# Mutations at the interface of a minibinder with a DUF3168 protein

The target was a DUF3168 domain-containing protein from Comamonadaceae.

Target sequence: MTQLSVSQQITAALGPIVAGRCYQRTFLQSGGKLPEWPAVRFVFVSASMAETICGDGGDDAADYRVQIDLANSRKAGEVKFQELRAQILAAMSALGPTFSWAGQSDTYDAETDTNRAQLDFMVYQSN

Starting minibinder sequence: SAEERAERRFQGAKRNLPQLLGLSPSEKKAAIEALERLIEAASEEDRPYLERTLAMYREAFQQ

The two are predicted to dock like this:
């Protein structure tokens, strides 16, 4: 295959930002332990599509949605978290038509004492 | 072709750009640094496209 898969593209783009701590589906590692922070994980979900394309010929429907979950220690501070989030957003945005920004929500996880950001992108593999 | 893929990727990055314009100055700096790191790691095939994208984002962030 002459092109990277979507998972490989995400890992290559985000790995440098989080020192390689970029995981599919879960943060849990061998032995049930959590990684050091910062880290990201990504999850593929089925996209809820608008009505099928009418007879005008274009097909802009996403194949699916990817959710990028960034986590960093709350103690590292809000400014650092905002910078990490911006780096992830920029790296994903630069992957081009395969990924289209769809939304963001921020939260806090008390069990790990981490700031969290979920960044959603629509994924288009056709064409 | 590689050229067609690169052009589609650039147009996608251009479509994504408006979402970045609301970033703070420090966030914009961090974003540019992340793109610079992508270029350093990029394949020879991808590098020209990423350089175009970086230039576009730098110009937009100065406005």
């Amino acid at each position: 295959m002459t092109q990277l898969s979507v998972s490989q593209q995400i890992t290559a783009a985000l790995g440098p930002i989080v020192a390689g701590r970029c995981y599919q589906r879960t943060f849990l590692q061998s032995g049930g332990k959590l990684p050091e922070w910062p880290a990201v994980r990504f999850v593929f979900v089925s996209a809820s599509m608008a009505e099928t394309i009418c007879g005008d010929g274009g097909d802009d429907a996403a194949d699916y949605r990817v959710q990028i979950d960034l986590a960093n220690s709350r103690k590292a501070g809000e400014v650092k978290f905002q910078e990490l989030r911006a780096q992830i957003l920029a790296a994903m945005s630069a992957l081009g038509p395969t990924f289209s920004w769809a939304g963001q929500s921020d939260t806090y996880d008390a069990e790990t004492d981490t700031n969290r950001a979920q960044l959603d992108f629509m994924v288009y593999q056709s064409n | 072709s590689a050229e067609e893929r690169a052009e589609r990727r650039f147009q996608g990055a251009k479509r994504n750009l408006p979402q970045l314009l609301g970033l703070s100055p420090s966030e914009k700096k961090a974003a540019i640094e992340a793109l610079e790191r992508l270029i350093e790691a990029a394949s020879e095939e991808d590098r020209p496209y990423l350089e175009r994208t970086l230039a576009m984002y730098r110009e937009a962030f100065q406005q």

All structures and outcomes described here were predicted computationally, and none was confirmed by experiment.

## Binder helix 2 and the preceding loop

The first candidate carried E27L, in helix 2 of the binder. The original glutamate lay against target Q82 and A86 and formed a salt bridge with target R85. The mutation was expected to reduce affinity, so the starting design remained the incumbent, the best design so far and the basis for the next candidate. Leucine kept the contacts with Q82 and A86 and added target E83, but could not pair with R85. Elsewhere, binder L20 replaced binder L35 against target A90, and binder T53 lost contact with target A94. The added packing probably did not make up for the lost charge pair.

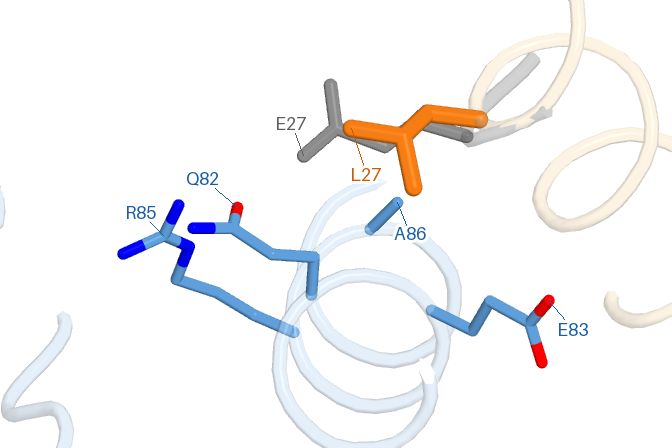
E27L is shown with target Q82, E83, R85 and A86, with the old side chain in gray, the new one in orange and target residues in blue. These views use one predicted model apiece and draw its polar contacts as dashes; the discussion ignores those that don't recur across predictions.

L23E changed a binder loop residue that rested on target A86. A large drop in affinity was predicted, and the binder could no longer be placed reliably on the target. A likely reason is that the methyl group of alanine suits a nonpolar neighbor and offers a carboxylate nothing in return for shedding water.

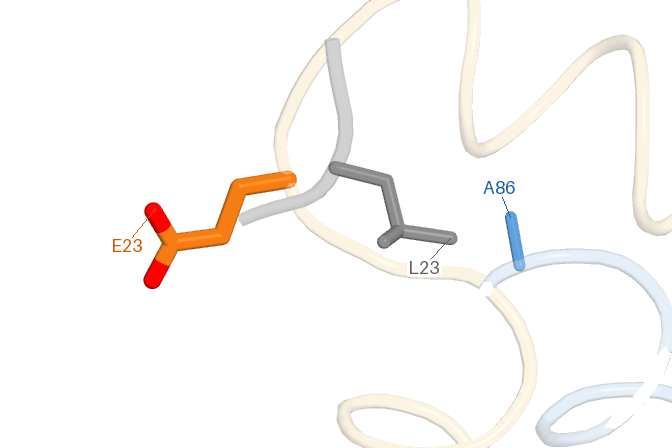
L23E is superimposed on the incumbent's pose, beside target A86.

The next mutation, A31H, replaced a helix 2 alanine that only grazed target A86, Q87 and A90. This candidate was expected to bind far more weakly than the incumbent. No dependable model of the complex emerged, but the alanine's position suggested a gap between helices too narrow for an imidazole ring.

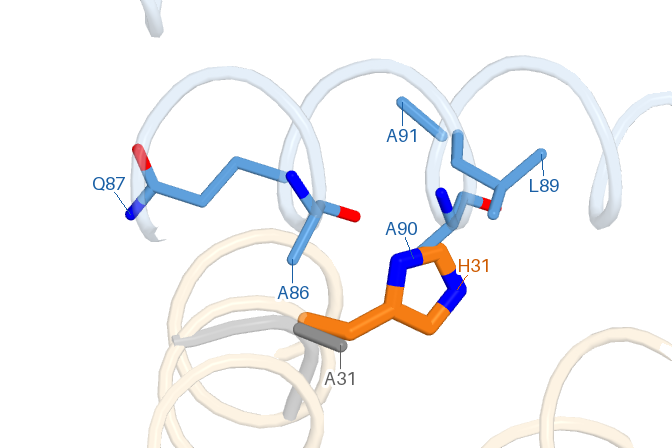
A31H is overlaid on the incumbent's pose, with target A86, Q87, L89, A90 and A91.

G12D and L23D were introduced together. Binder G12, in helix 1, made marginal contact with target G96 and P97, while L23 covered target A86. The pair was expected to reduce affinity sharply, and the binding geometry became uncertain. Either aspartate may have brought a charge against a surface unable to compensate for it, although their effects could not be separated.

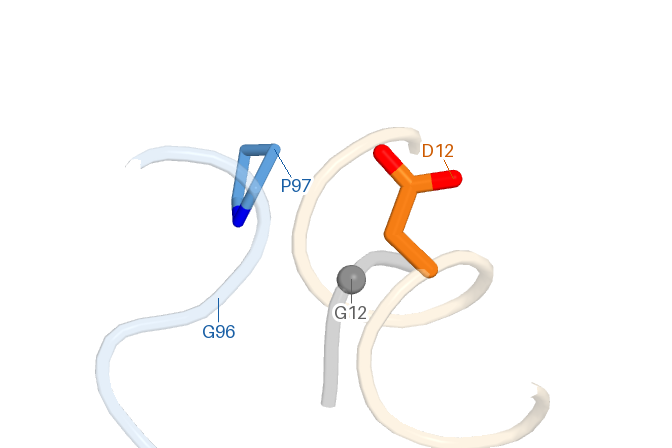
G12D is shown near target G96 and P97, with the variant superimposed on the incumbent's pose.

A31V returned to the binder alanine lying just within reach of target A86, Q87 and A90. Predicted affinity fell steeply, with no convincing bound arrangement. Valine is nonpolar and smaller than histidine, so the shared outcome pointed to size more than polarity. A residue with little contact may still have no room to grow.

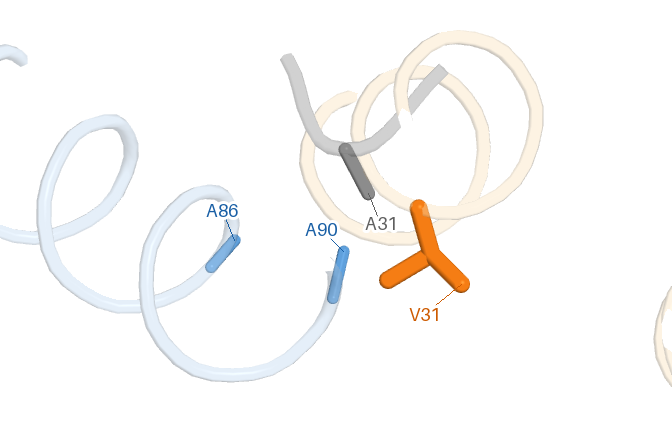
A31V is shown with target A86 and A90.

In L23G, the binder lost the loop side chain that leaned on target A86. This was expected to reduce affinity greatly, and it left the binder's placement unresolved. Because glycine adds no charge, the loss of leucine's nonpolar contact offered an explanation common to this and the acidic substitutions. Greater loop flexibility may also have contributed.

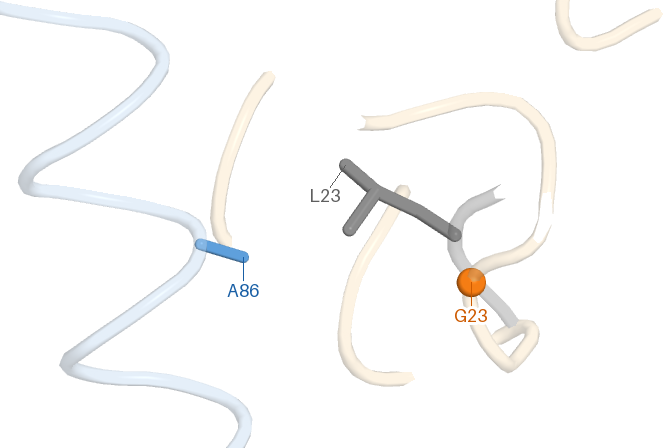
L23G is shown beside target A86.

A30L enlarged a helix 2 residue that sat against target E83 and Q87. Much weaker binding was predicted. The complex was too uncertain for new contacts to be assigned, but alanine plausibly fitted between these polar side chains where leucine would crowd them.

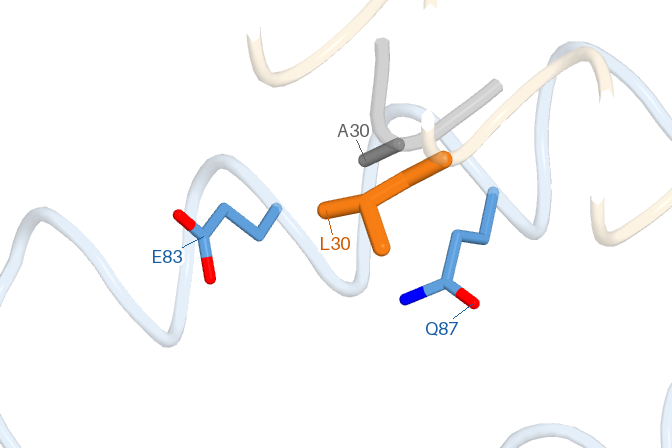
A30L is shown with target E83 and Q87.

## Around the target's 93–101 segment and the adjoining helix

One candidate combined E27M with Y49W. Binder E27 touched target Q82 and A86 and paired with R85, while Y49, in helix 3, hydrogen-bonded to the backbone of target A94 and G96. Together the mutations were expected to reduce affinity substantially, and no reliable complex was obtained. Methionine cannot form the salt bridge, and tryptophan is bulkier than tyrosine and lacks its hydroxyl. Either change could have been responsible.

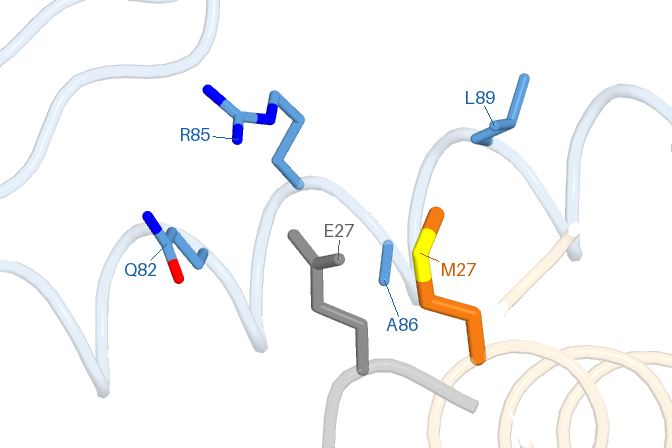
E27M is shown with target Q82, R85, A86 and L89.

N16L was paired with A31F. Binder N16, in helix 1, lay against target S93 and hydrogen-bonded to the backbone of S93, F99 and W101, whereas A31 brushed target A86, Q87 and A90. The prediction was a large loss of affinity, without a well-defined binding mode. Leucine cannot reproduce the hydrogen bonds of an amide. However, the earlier results at position 31 suggested that phenylalanine alone could explain the loss, so the importance of N16 was not established.

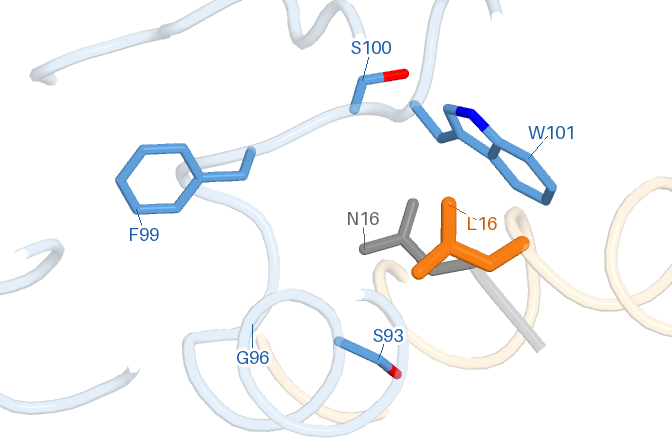
N16L is shown with target S93, G96, F99, S100 and W101.

Y49V shortened the helix 3 residue that hydrogen-bonded to the backbone of target A94 and G96. It was expected to enhance affinity, and this candidate became the incumbent, carrying V49 forward. Valine itself made no persistent contact with the target. Instead, binder A13 met target A94, binder L20 reached target A90, and the backbone of binder A30 hydrogen-bonded to target Q87, while binder L35 withdrew from A90. Removing the ring may have let helices 1 and 2 settle more favorably, outweighing the lost hydrogen bonds.

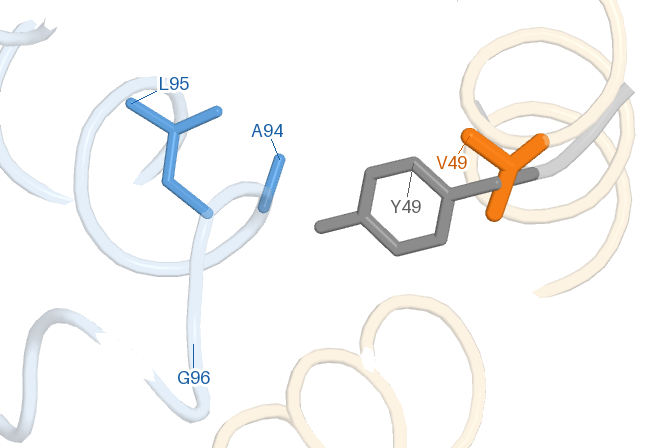
Y49V is shown with target A94, L95 and G96.

Q19V and L50Y were then added to the new incumbent. Binder Q19, in helix 1, rested on target W101, and L50, in helix 3, scarcely reached target A94. Affinity was predicted to fall markedly. The binder adopted a different pose, with V19 against target L89, S93 and W101, and with Y50 touching target P97 and hydrogen-bonding to T98. These new contacts apparently came at the expense of a better overall fit.

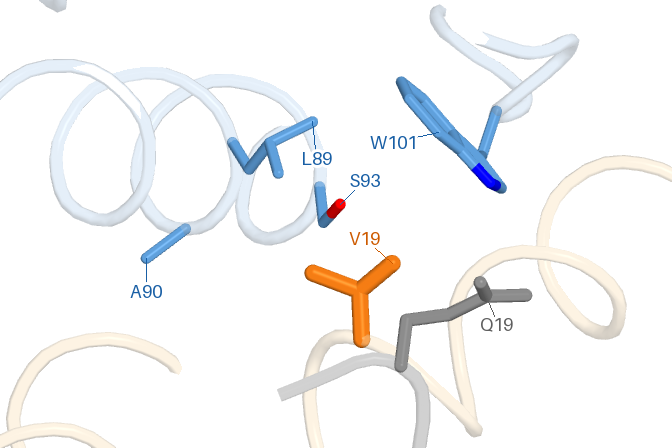
Q19V is shown with target L89, A90, S93 and W101.

Another candidate joined Q19V to R37M, changing both the binder glutamine on target W101 and a helix 2 arginine that skimmed target P16 and Q87. This combination was expected to reduce affinity greatly. The pose shifted again, leaving V19 against target L89 and W101 and M37 without a stable partner. Q19V was common to both displaced candidates and was therefore a plausible cause, although it was never tested alone.

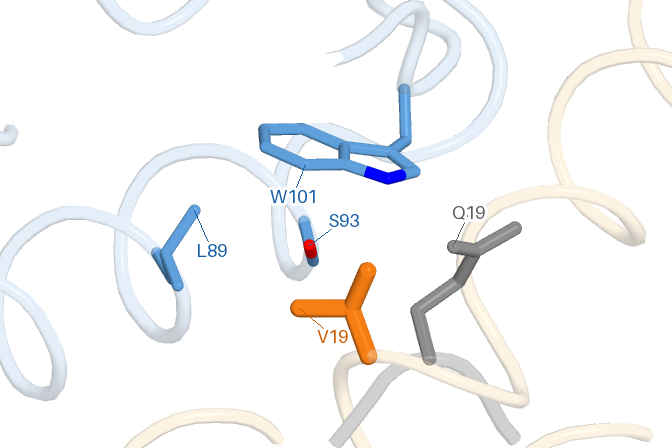
Q19V is shown with target L89, S93 and W101.

G12Q and Y57L altered two lightly engaged binder residues: G12, beside target G96 and P97, and Y57, in helix 3 near target A90, S93 and A94. The computed outcome was far weaker binding. Q12 lay against target G96, while L57 had no lasting contact. Binder N16 lost its hydrogen bond to target F99, binder A13 left target A94, and binder L35 replaced L20 on target A90. This partly reversed the rearrangement seen with Y49V, perhaps because a side chain at position 12 propped helix 1 away, though Y57L may also have mattered.

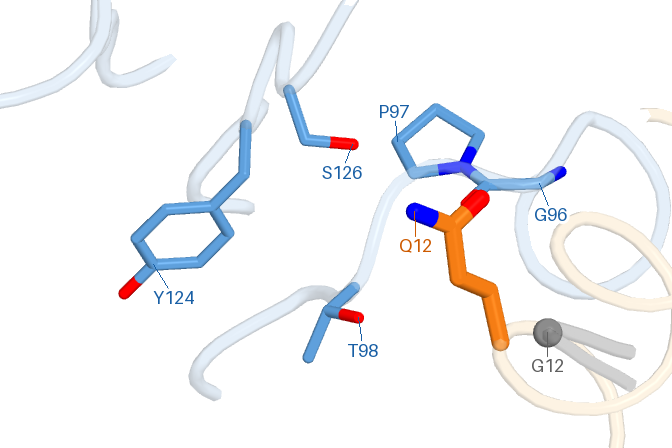
G12Q is shown with target G96, P97, T98, Y124 and S126.

R9F replaced a helix 1 arginine that, in the incumbent, made only glancing contact with target A94, L95, G96 and P97. It was expected to reduce affinity by a wide margin. Phenylalanine packed against G96 and P97 with no contacts lost elsewhere, so the contacts did not explain the result.

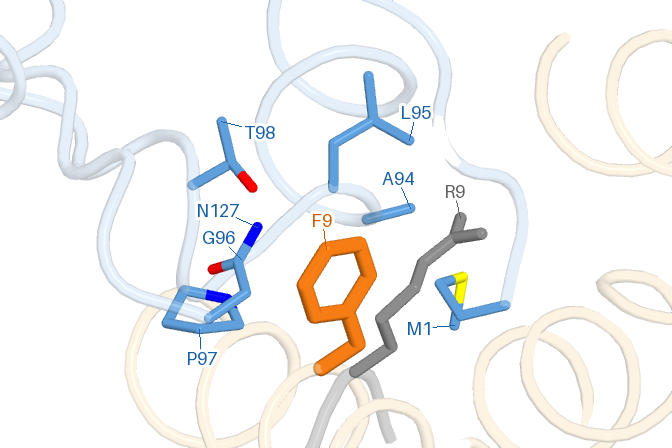
R9F is shown with target M1, A94, L95, G96, P97, T98 and N127.

## Binder helix 2 across the target's helices

E27M was next combined with A31L. In the incumbent, binder E27 touched target Q82 and A86 without the earlier salt bridge, and A31 lay at the edge of contact with target A86, Q87 and A90. Predicted affinity dropped sharply, and no trustworthy pose was found. Crowding at position 31 would fit the results with histidine, valine and phenylalanine, but a contribution from methionine could not be excluded.

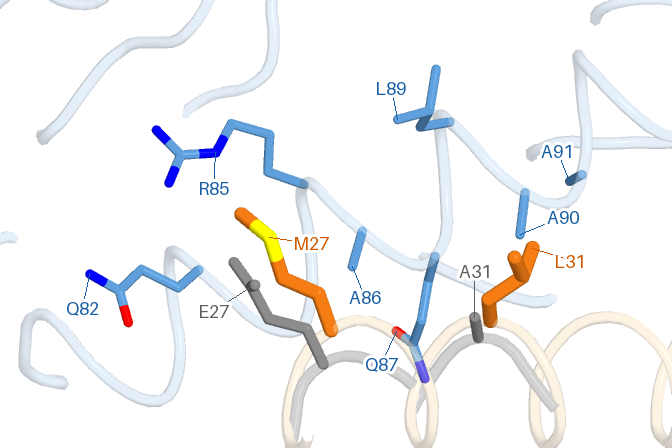
E27M and A31L are overlaid on the incumbent's pose, with target Q82, R85, A86, Q87, L89, A90 and A91.

L35V and R37M were made together in helix 2. Binder L35 had only faint contact with target A94, as did R37 with target P16 and Q87. The pair was expected to enhance affinity greatly, and both mutations joined Y49V in the incumbent. V35 packed against target A90, M37 covered target P16 and I17, and binder L38 gained contact with target L95. A compact valine and a flexible, uncharged methionine probably matched this nonpolar surface better. Neither could be credited alone, and the lack of steady M37 contact alongside Q19V suggested that its role depended on the pose.

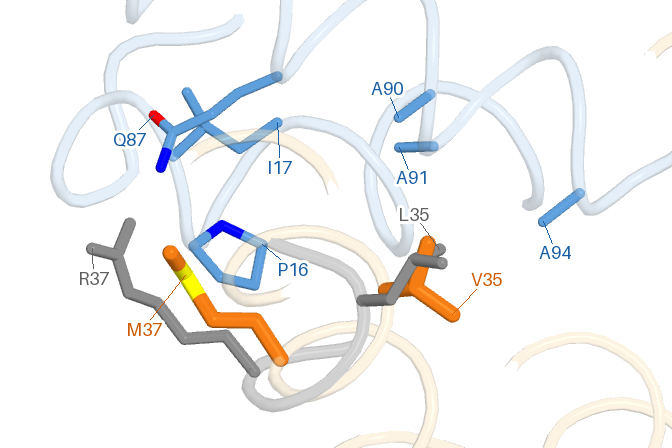
R37M and L35V are shown with target P16, I17, Q87, A90, A91 and A94.

L20R and L38I changed two binder leucines, L20 in helix 1 against target L89 and A90, and L38 in helix 2 against target A13 and L95. A large reduction in affinity was expected, so the incumbent was retained. The binder could not be positioned with confidence. Arginine probably brought charge into a nonpolar contact, while isoleucine, which branches closer to the backbone, may not have reproduced leucine's fit.

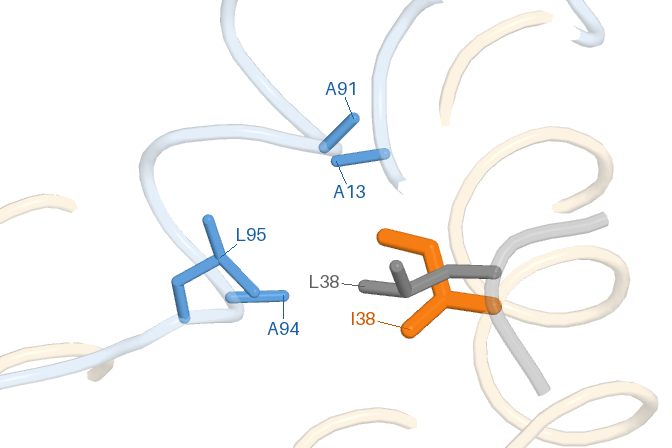
L38I is shown with target A13, A91, A94 and L95.

## The interface as a whole

The best design carried L35V, R37M and Y49V. Its interface was modelled with confidence, and it was expected to bind far more strongly than the starting design.

Final minibinder sequence: SAEERAERRFQGAKRNLPQLLGLSPSEKKAAIEAVEMLIEAASEEDRPVLERTLAMYREAFQQ

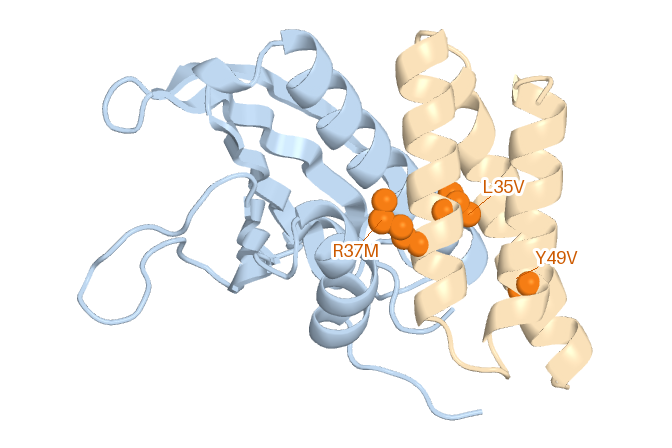
The final complex is shown with the target in pale blue, the binder in pale orange and the side chains that differ from the start as orange spheres.

The predictions favored a closely fitting, largely nonpolar binder face. Binder L23, L20 and V35 covered target A86, L89 and A90, binder A13 and T53 met target A94, and binder A34, M37 and L38 extended the interface over target A13, P16, I17 and L95. Polar residues bordered this face: binder N16 hydrogen-bonded to the backbone of target S93 and F99, Q19 rested on target W101, and E27 again paired with target R85. The case for keeping N16, Q19, L20 and L38 was less direct than for L23 and E27, because they were changed only in pairs.

The predictions also favored alanine at binder positions 30 and 31, valine over an aromatic ring at 49, arginine over phenylalanine at 9 and, tentatively, glycine at 12. They argued against stripping the leucine from position 23 or the charge from 27, against placing charges on the nonpolar patch, and against adding bulk where the binder and target helices already lay close together.